The target was a bacterial mobilisation domain-containing protein from Actinomycetes, and the sequence used may represent a single domain of it. The binding site lay along two helices and their adjoining loops, where aliphatic side chains were interspersed with asparagines and charged residues.

Target sequence: MTNPEPRRARPVRKLISFSDSEWATVERRMSLAEASSFDEFARRTILDGEVKVRKIAFDPAPLGAELARIGNNINQIARQANTENVATLDEVKYTRQLVREIQALIEQAAKAAE

Starting design, a minibinder of 92 residues: MSVREEVIEKFKKLDEEVENAEIEDTPESIEGQKLISDMLKLLVQLVKYGIPSKIVFQIGEVLSEFLKIFGFEEILKKFKKVEEEFEKEEKQ

Modelled complex:
């Protein structure tokens, strides 16, 4: 039976579950840090830790046709420009558009993997 | 600092060199400088997000061609060196 309390300074609560082996690892780390409670240890570790951007697995299948089309157009422009040792303004602008399309696809894939 | 983080920083440094380079005052050269900068930024994203190196090298090949066309020979030499460093690490 819980005793209701006035509003606490940290009202947001989340539950997290560990396997036995994961918990053993947590206990070892707490011991090394001389932590007296899991709550305080976890809070400091999360707040002081660096947020790492999760690597995405590049899967070309869902994007395959678009990447192939864009890649073929870019390669064609590059080969033609290299043969003539000059690129026209329109070719450069179109290539920039294609590069931006790839950037957008990668950004969307990175967000979806979050 | 990891090799991937070093590669990212080197590409960013090359991008600064491209953005600060003296170029001809023609629409082609101005747009070409911007294209090369856009491609270096794309390479940073590809390495940062762990995109397979095959794709990174395909984009790098196109970038090398535009570096030649627009006369960025010193930056091209530096870029090729960074690609070699990245390729060595990806084979391990």

All structures and shifts in binding described here were computed, and none was measured. The binder faced the target mainly through its second and third helices. Each variant was compared with the parent sequence, meaning the best design up to that point.

The double change E31D/Y49I, in the second helix, was predicted to diminish binding sharply. Binder Glu31 had formed a salt bridge with target Arg96 and lain against Leu89, Val92 and Lys93, while binder Tyr49 had covered target Ile106 and Ala110. Both replacements shortened the side chain, but the variant could not be placed reliably on the target, and this comparison did not separate their effects.

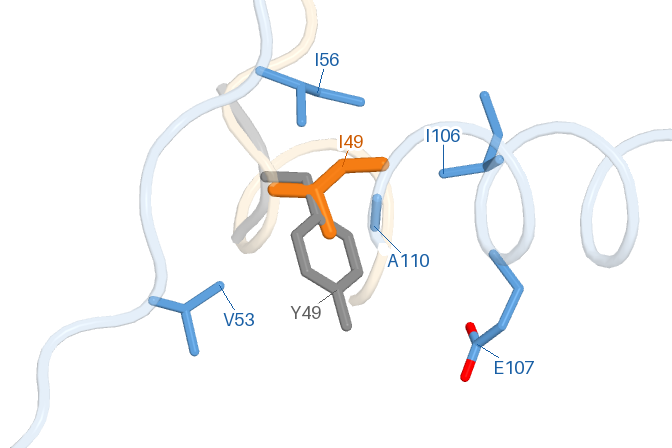
Y49I, superimposed on the parent pose near target Val53, Ile56, Ile106, Glu107 and Ala110, with the old side chain in gray, the new one in orange and target residues in blue. Throughout, dashed lines are the polar contacts of just the one model drawn; the text counts only contacts that most of the models share.

D38S/E65F was expected to leave affinity about the same. In the second helix, serine gave up the salt bridges from binder Asp38 to target Arg96 and Arg100. In the third, Phe65 extended a contact with target Ala78 to Ala81 and Asn82. A loss and a gain may have cancelled, or neither may have mattered much.

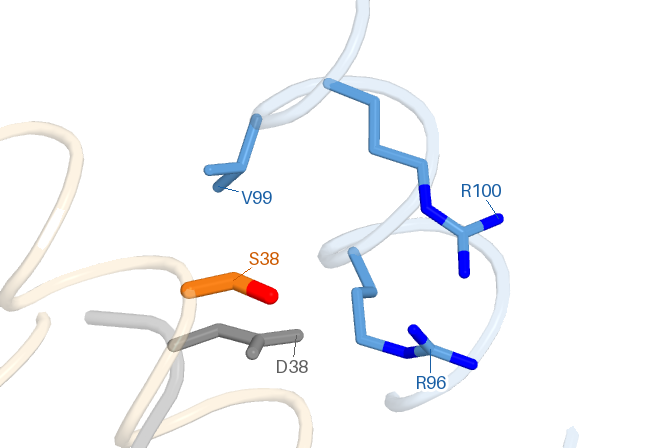
D38S beside target Arg96, Val99 and Arg100.

No appreciable shift in binding was predicted for I69V, in the third helix. Valine met target Ala81, Asn82 and Val86 just as isoleucine had, suggesting that the extra carbon contributed little.

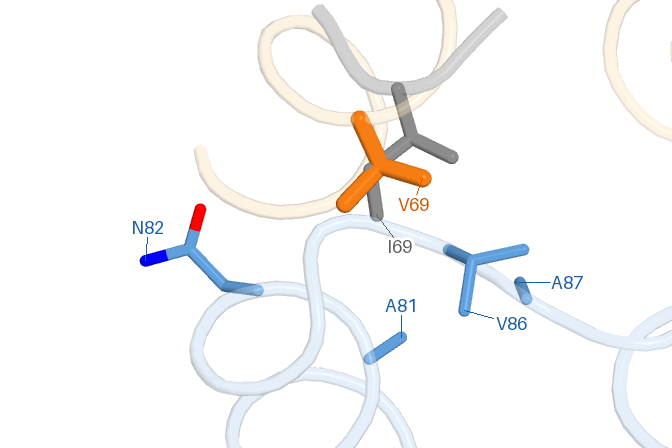
I69V with target Ala81, Asn82, Val86 and Ala87.

G50E/I55F was expected to enhance affinity, and it became the parent sequence. Gly50, in a binder loop, had only grazed target Lys55 and Ile56, and the glutamate found no stable partner. In the third helix, Ile55 had made no lasting contact, whereas Phe55 reached target Gly64 and Leu67. Glycine leaves room on a helix surface for an aromatic ring, so the phenylalanine offered a plausible explanation, although neither change was tested alone.

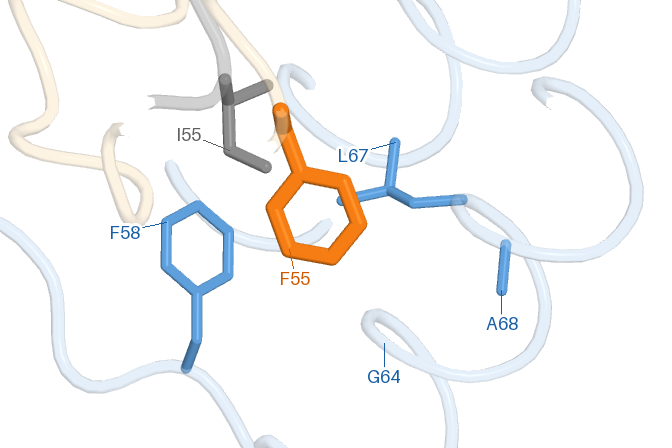
I55F among target Phe58, Gly64, Leu67 and Ala68.

On this new background, D38S/I69Y was predicted to diminish binding. Ser38 kept a backbone hydrogen bond with target Gln103 but lacked the salt bridges to Arg96 and Arg100. Tyr69 spread over the target loop from Asn85 to Ala87 and hydrogen-bonded to the Ala87 backbone, while binder Phe70 lost target Val92. The added loop contacts apparently did not make up for the losses.

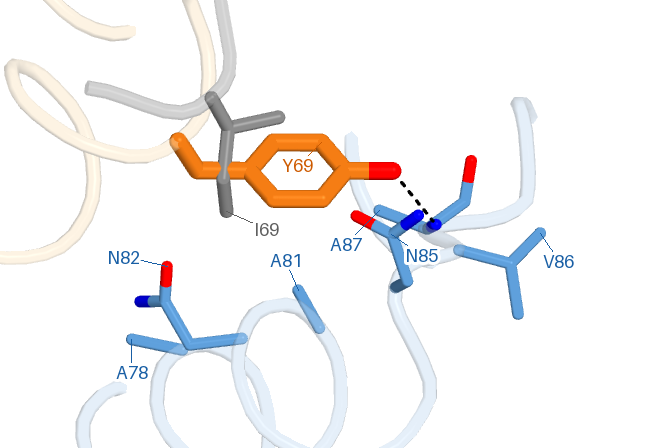
I69Y near target Ala78, Ala81, Asn82, Asn85, Val86 and Ala87.

Reduced affinity was expected for K34Y/L42F, both in the second helix. Tyr34 still lay against target Arg96, without the like charge of lysine. Phe42 kept the leucine's contacts with target Val99, Ile102 and Gln103 and added Ile106, which binder Leu46 no longer touched. The larger ring may have disturbed a well-fitted patch, but the effect could not be assigned to either change.

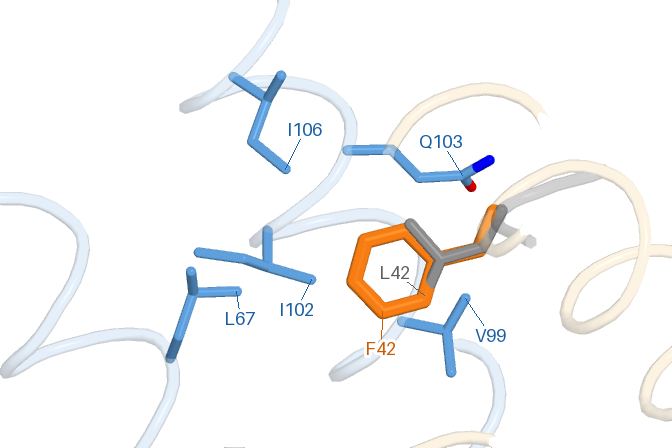
L42F with target Leu67, Val99, Ile102, Gln103 and Ile106.

E65F on its own left predicted binding essentially unchanged. The glutamate had rested on target Ala78 and Asn82, whereas the phenylalanine turned toward Ile74 and Ile77. Binder Phe66 and Ile69 lost contact with target Ala78 and Ala81, respectively, so the ring seemed to trade one set of nonpolar contacts for another.

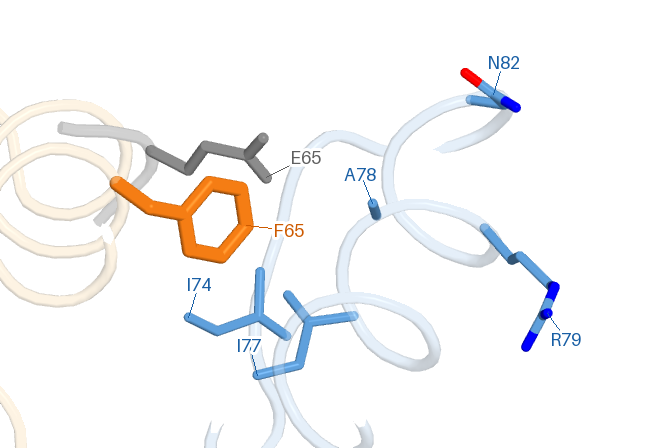
E65F beside target Ile74, Ile77, Ala78, Arg79 and Asn82.

The change I69L was expected to have little effect on affinity. Leucine kept target Val86 but shifted from Ala81 and Asn82 to the loop residues Asn85 and Ala87. Together with the valine variant, this suggested some latitude among branched aliphatic side chains.

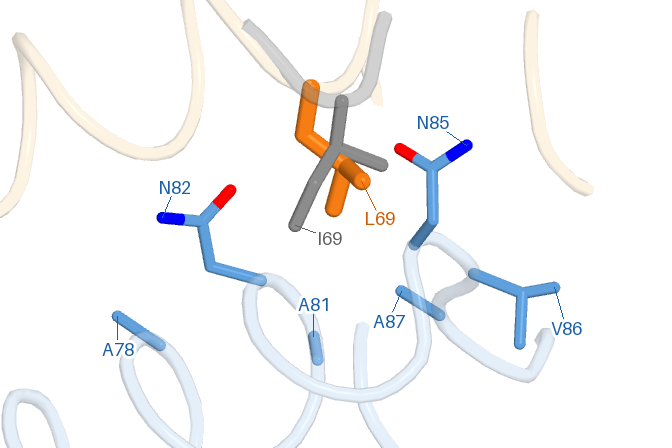
I69L among target Ala78, Ala81, Asn82, Asn85, Val86 and Ala87.

Taken alone, E31D was predicted to diminish binding greatly. No reliable complex was obtained, so the new contacts were unknown. Aspartate keeps the charge of glutamate but is a methylene shorter, and it probably could not both reach target Arg96 and lie along Leu89, Val92 and Lys93. This change was enough to account for the result of E31D/Y49I, leaving the effect of Y49I unresolved.

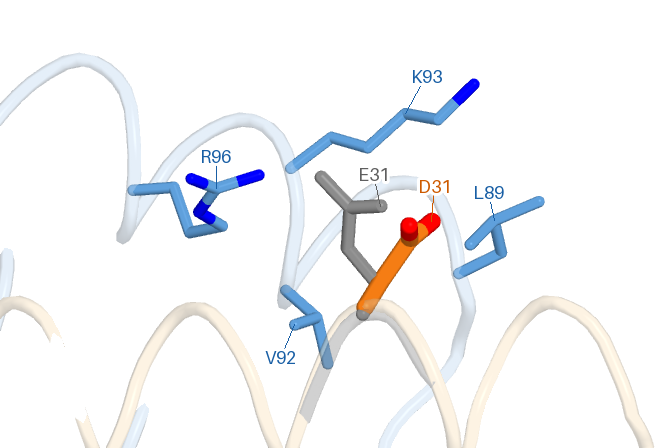
E31D, superimposed on the parent pose, with target Leu89, Val92, Lys93 and Arg96.

With Y49F, expected affinity stayed close to that of the parent sequence. Both rings covered target Ile56, Ile106 and Ala110, a nonpolar surface on which the tyrosine hydroxyl appeared dispensable.

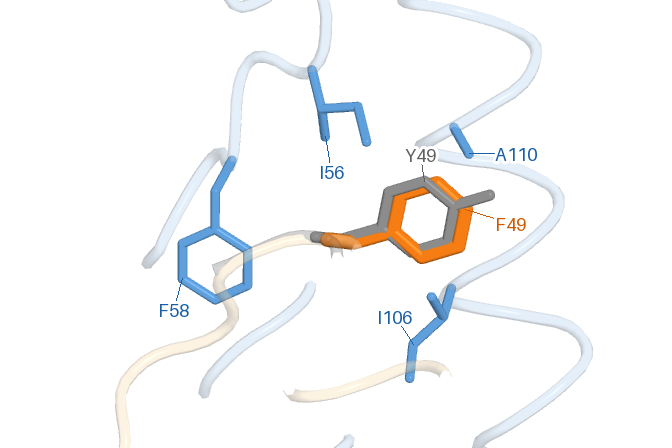
Y49F near target Ile56, Phe58, Ile106 and Ala110.

E65Y was predicted to boost binding and was carried forward. Tyrosine retained the glutamate's contacts with target Ala78 and Asn82 and added Arg79, while binder Ile69 gained target Asn85. Phenylalanine on the same background had turned elsewhere and brought no benefit. The hydroxyl may therefore have suited the ring to this partly polar surface, although no hydrogen bond from it was identified.

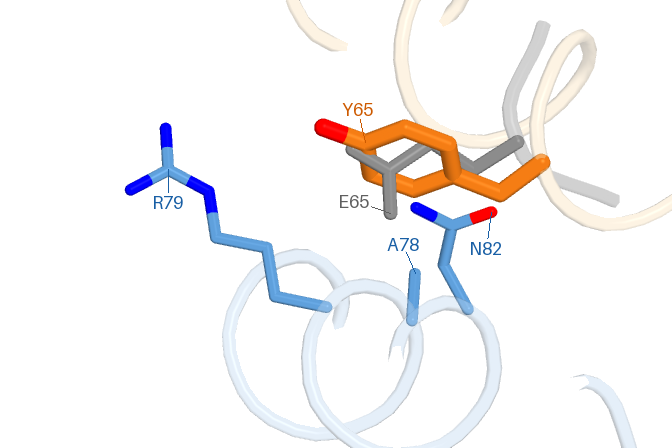
E65Y with target Ala78, Arg79 and Asn82.

The pair P27W/I51K was expected to reduce affinity severely. Pro27, early in the second helix, had rested on target Leu89, and the binder's loop residue Ile51 had brushed target Leu67. The variant had no dependable bound structure. A bulky indole in place of proline or a charge near nonpolar target residues could each have been responsible.

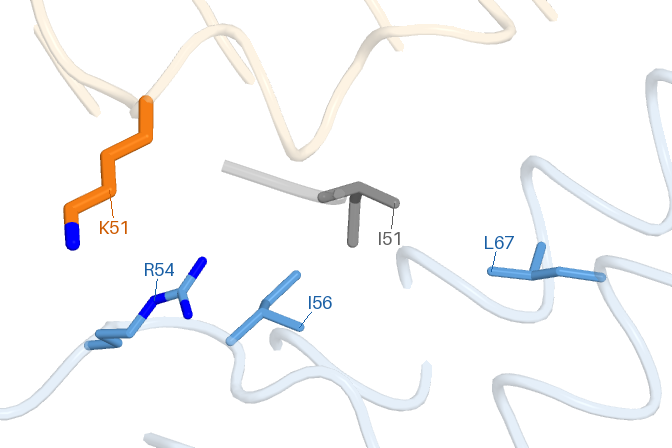
I51K, superimposed on the parent pose, near target Arg54, Ile56 and Leu67.

In the third helix, E61R/I69M was predicted to diminish binding. Binder Glu61 had formed a salt bridge with target Arg79, whereas Arg61, now of like charge, made no persistent contact. Met69 touched only target Ala87 in place of Ala81, Asn85 and Val86. Binder Gln58 and Val62 also lost contacts, and gains elsewhere apparently did not compensate. Charge reversal was a reasonable explanation, but it was not isolated from the methionine.

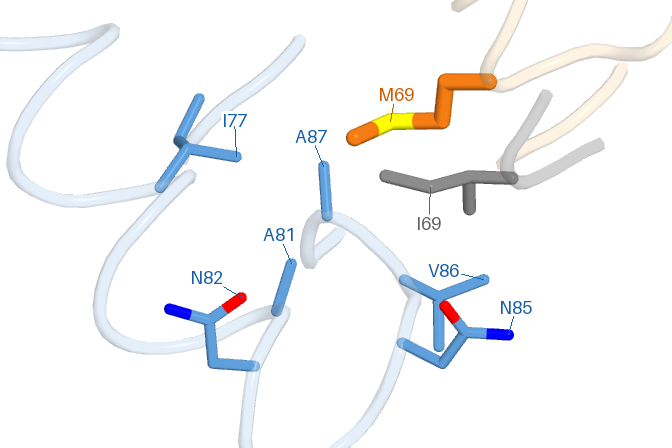
I69M beside target Ile77, Ala81, Asn82, Asn85, Val86 and Ala87.

Affinity was expected to hold steady with E50Q. In the parent sequence, Glu50 had only lightly touched target Arg54, while the glutamine lay against it and formed a hydrogen bond. Such a bond between loops may gain little over hydrogen bonding to water.

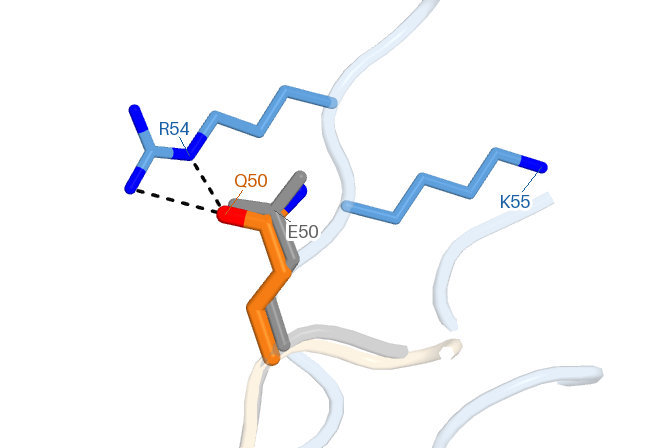
E50Q with target Arg54 and Lys55.

V62A, in the third helix, was expected to enhance affinity and entered the parent sequence. Valine had pressed against target Ile74, Asn75 and Ala78, which alanine scarcely reached. Its neighbours, however, gained contacts: binder Phe55 met target Ala68, and binder Gln58 and Glu61 formed hydrogen bonds with target Asn75, the former involving backbone. The smaller side chain probably let the helix settle closer, outweighing the lost contact between binder Ile69 and target Asn85.

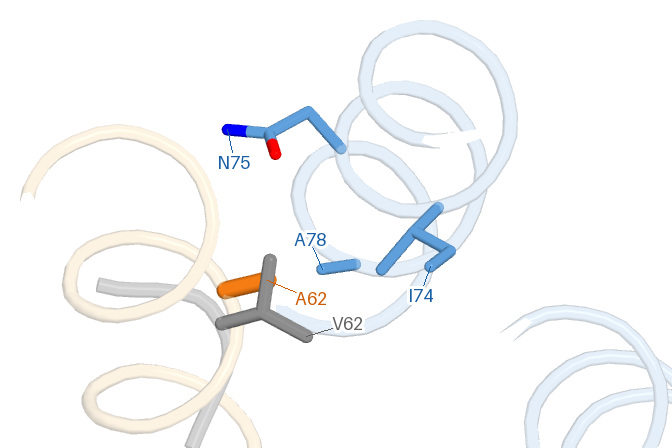
V62A facing target Ile74, Asn75 and Ala78.

For Q45E, in the second helix, the prediction was of little change in binding. Glutamine had touched target Gln103 and hydrogen-bonded to Glu107, whereas glutamate placed a like charge beside Glu107. Binder Ile69 gained target Asn82, but the contacts did not clearly explain this tolerance.

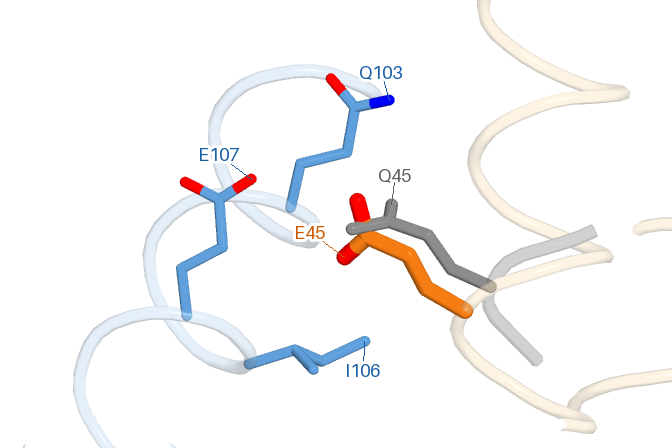
Q45E near target Gln103, Ile106 and Glu107.

K34Q/I59F was predicted to diminish binding substantially. Binder Lys34 had lain against target Arg96, and Ile59, in the third helix, had been at the edge of contact with target Ile74, Asn75 and Ile102. The variant could not be positioned with confidence. A ring at position 59 might have obstructed the close approach of the helix, but the loss of Lys34 could not be excluded as a cause.

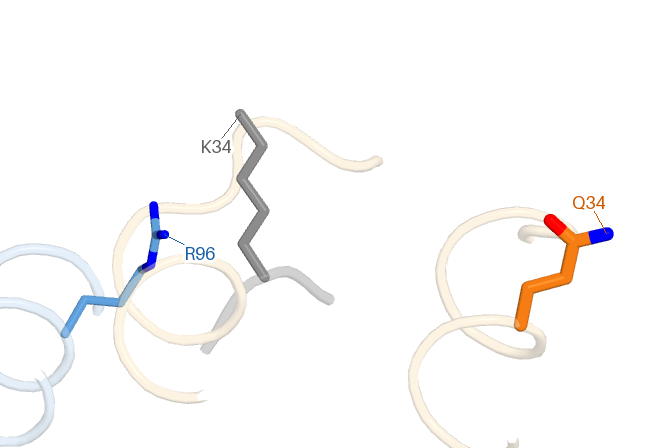
K34Q, superimposed on the parent pose, beside target Arg96.

Q45L was expected neither to enhance nor to reduce affinity appreciably. Leucine lay against target Gln103 and Glu107 without the glutamine's hydrogen bond. As with Q45E, that bond appeared to contribute little.

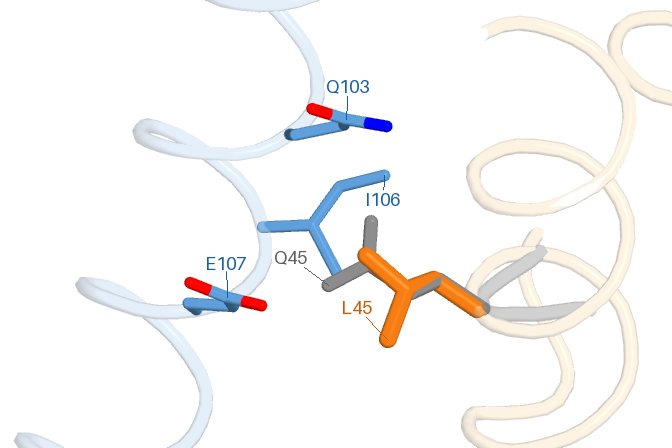
Q45L with target Gln103, Ile106 and Glu107.

Predicted binding was largely unaffected by E31Q. Glutamine preserved the contacts with target Leu89, Val92 and Lys93 and replaced the salt bridge to Arg96 with a hydrogen bond. Set against E31D, which kept the charge but shortened the side chain, this suggested that reach mattered more than charge.

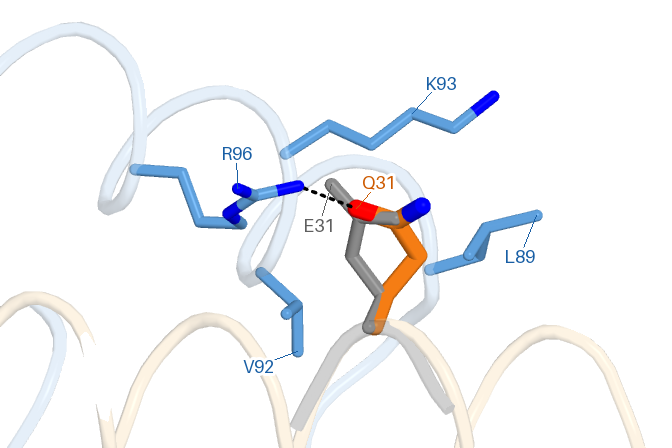
E31Q among target Leu89, Val92, Lys93 and Arg96.

The best design of the series carried G50E/I55F/V62A/E65Y. It was predicted to bind far better than the starting design, and its interface was modelled with confidence.

Final sequence: MSVREEVIEKFKKLDEEVENAEIEDTPESIEGQKLISDMLKLLVQLVKYEIPSKFVFQIGEALSYFLKIFGFEEILKKFKKVEEEFEKEEKQ

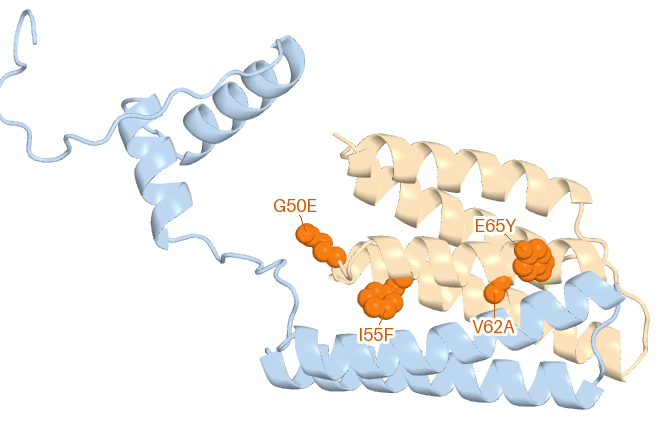
The whole final complex, with the target in pale blue, the binder in pale orange and the side chains of G50E/I55F/V62A/E65Y as orange spheres.

Taken together, the predictions favored a second helix with a long polar side chain, glutamate or glutamine, at position 31, able to lie along target Leu89, Val92 and Lys93 and still reach Arg96. Binder Leu35, Leu42, Leu46 and an aromatic residue at position 49 covered the largely nonpolar stripe from target Val92 to Ala110, with binder Asp38 paired to Arg96 and Arg100 alongside. In the third helix, the favored arrangement combined phenylalanine at position 55 against target Leu67 and Ala68, a small residue at 62, and tyrosine at 65 over target Ala78, Arg79 and Asn82. It retained glutamate at 61, opposite target Asn75 and Arg79, and a branched aliphatic residue at 69. Binder positions 45 and 50 were more permissive, even though Glu50 formed a salt bridge with target Arg54 in the final model.

The clearest change to avoid was shortening binder position 31 to aspartate. The predictions also disfavored variants with added bulk at 27, 42 or 59, a positive charge at 51 or 61, tyrosine or methionine at 69, or a replacement for Lys34, although each of these cautions rested on paired changes.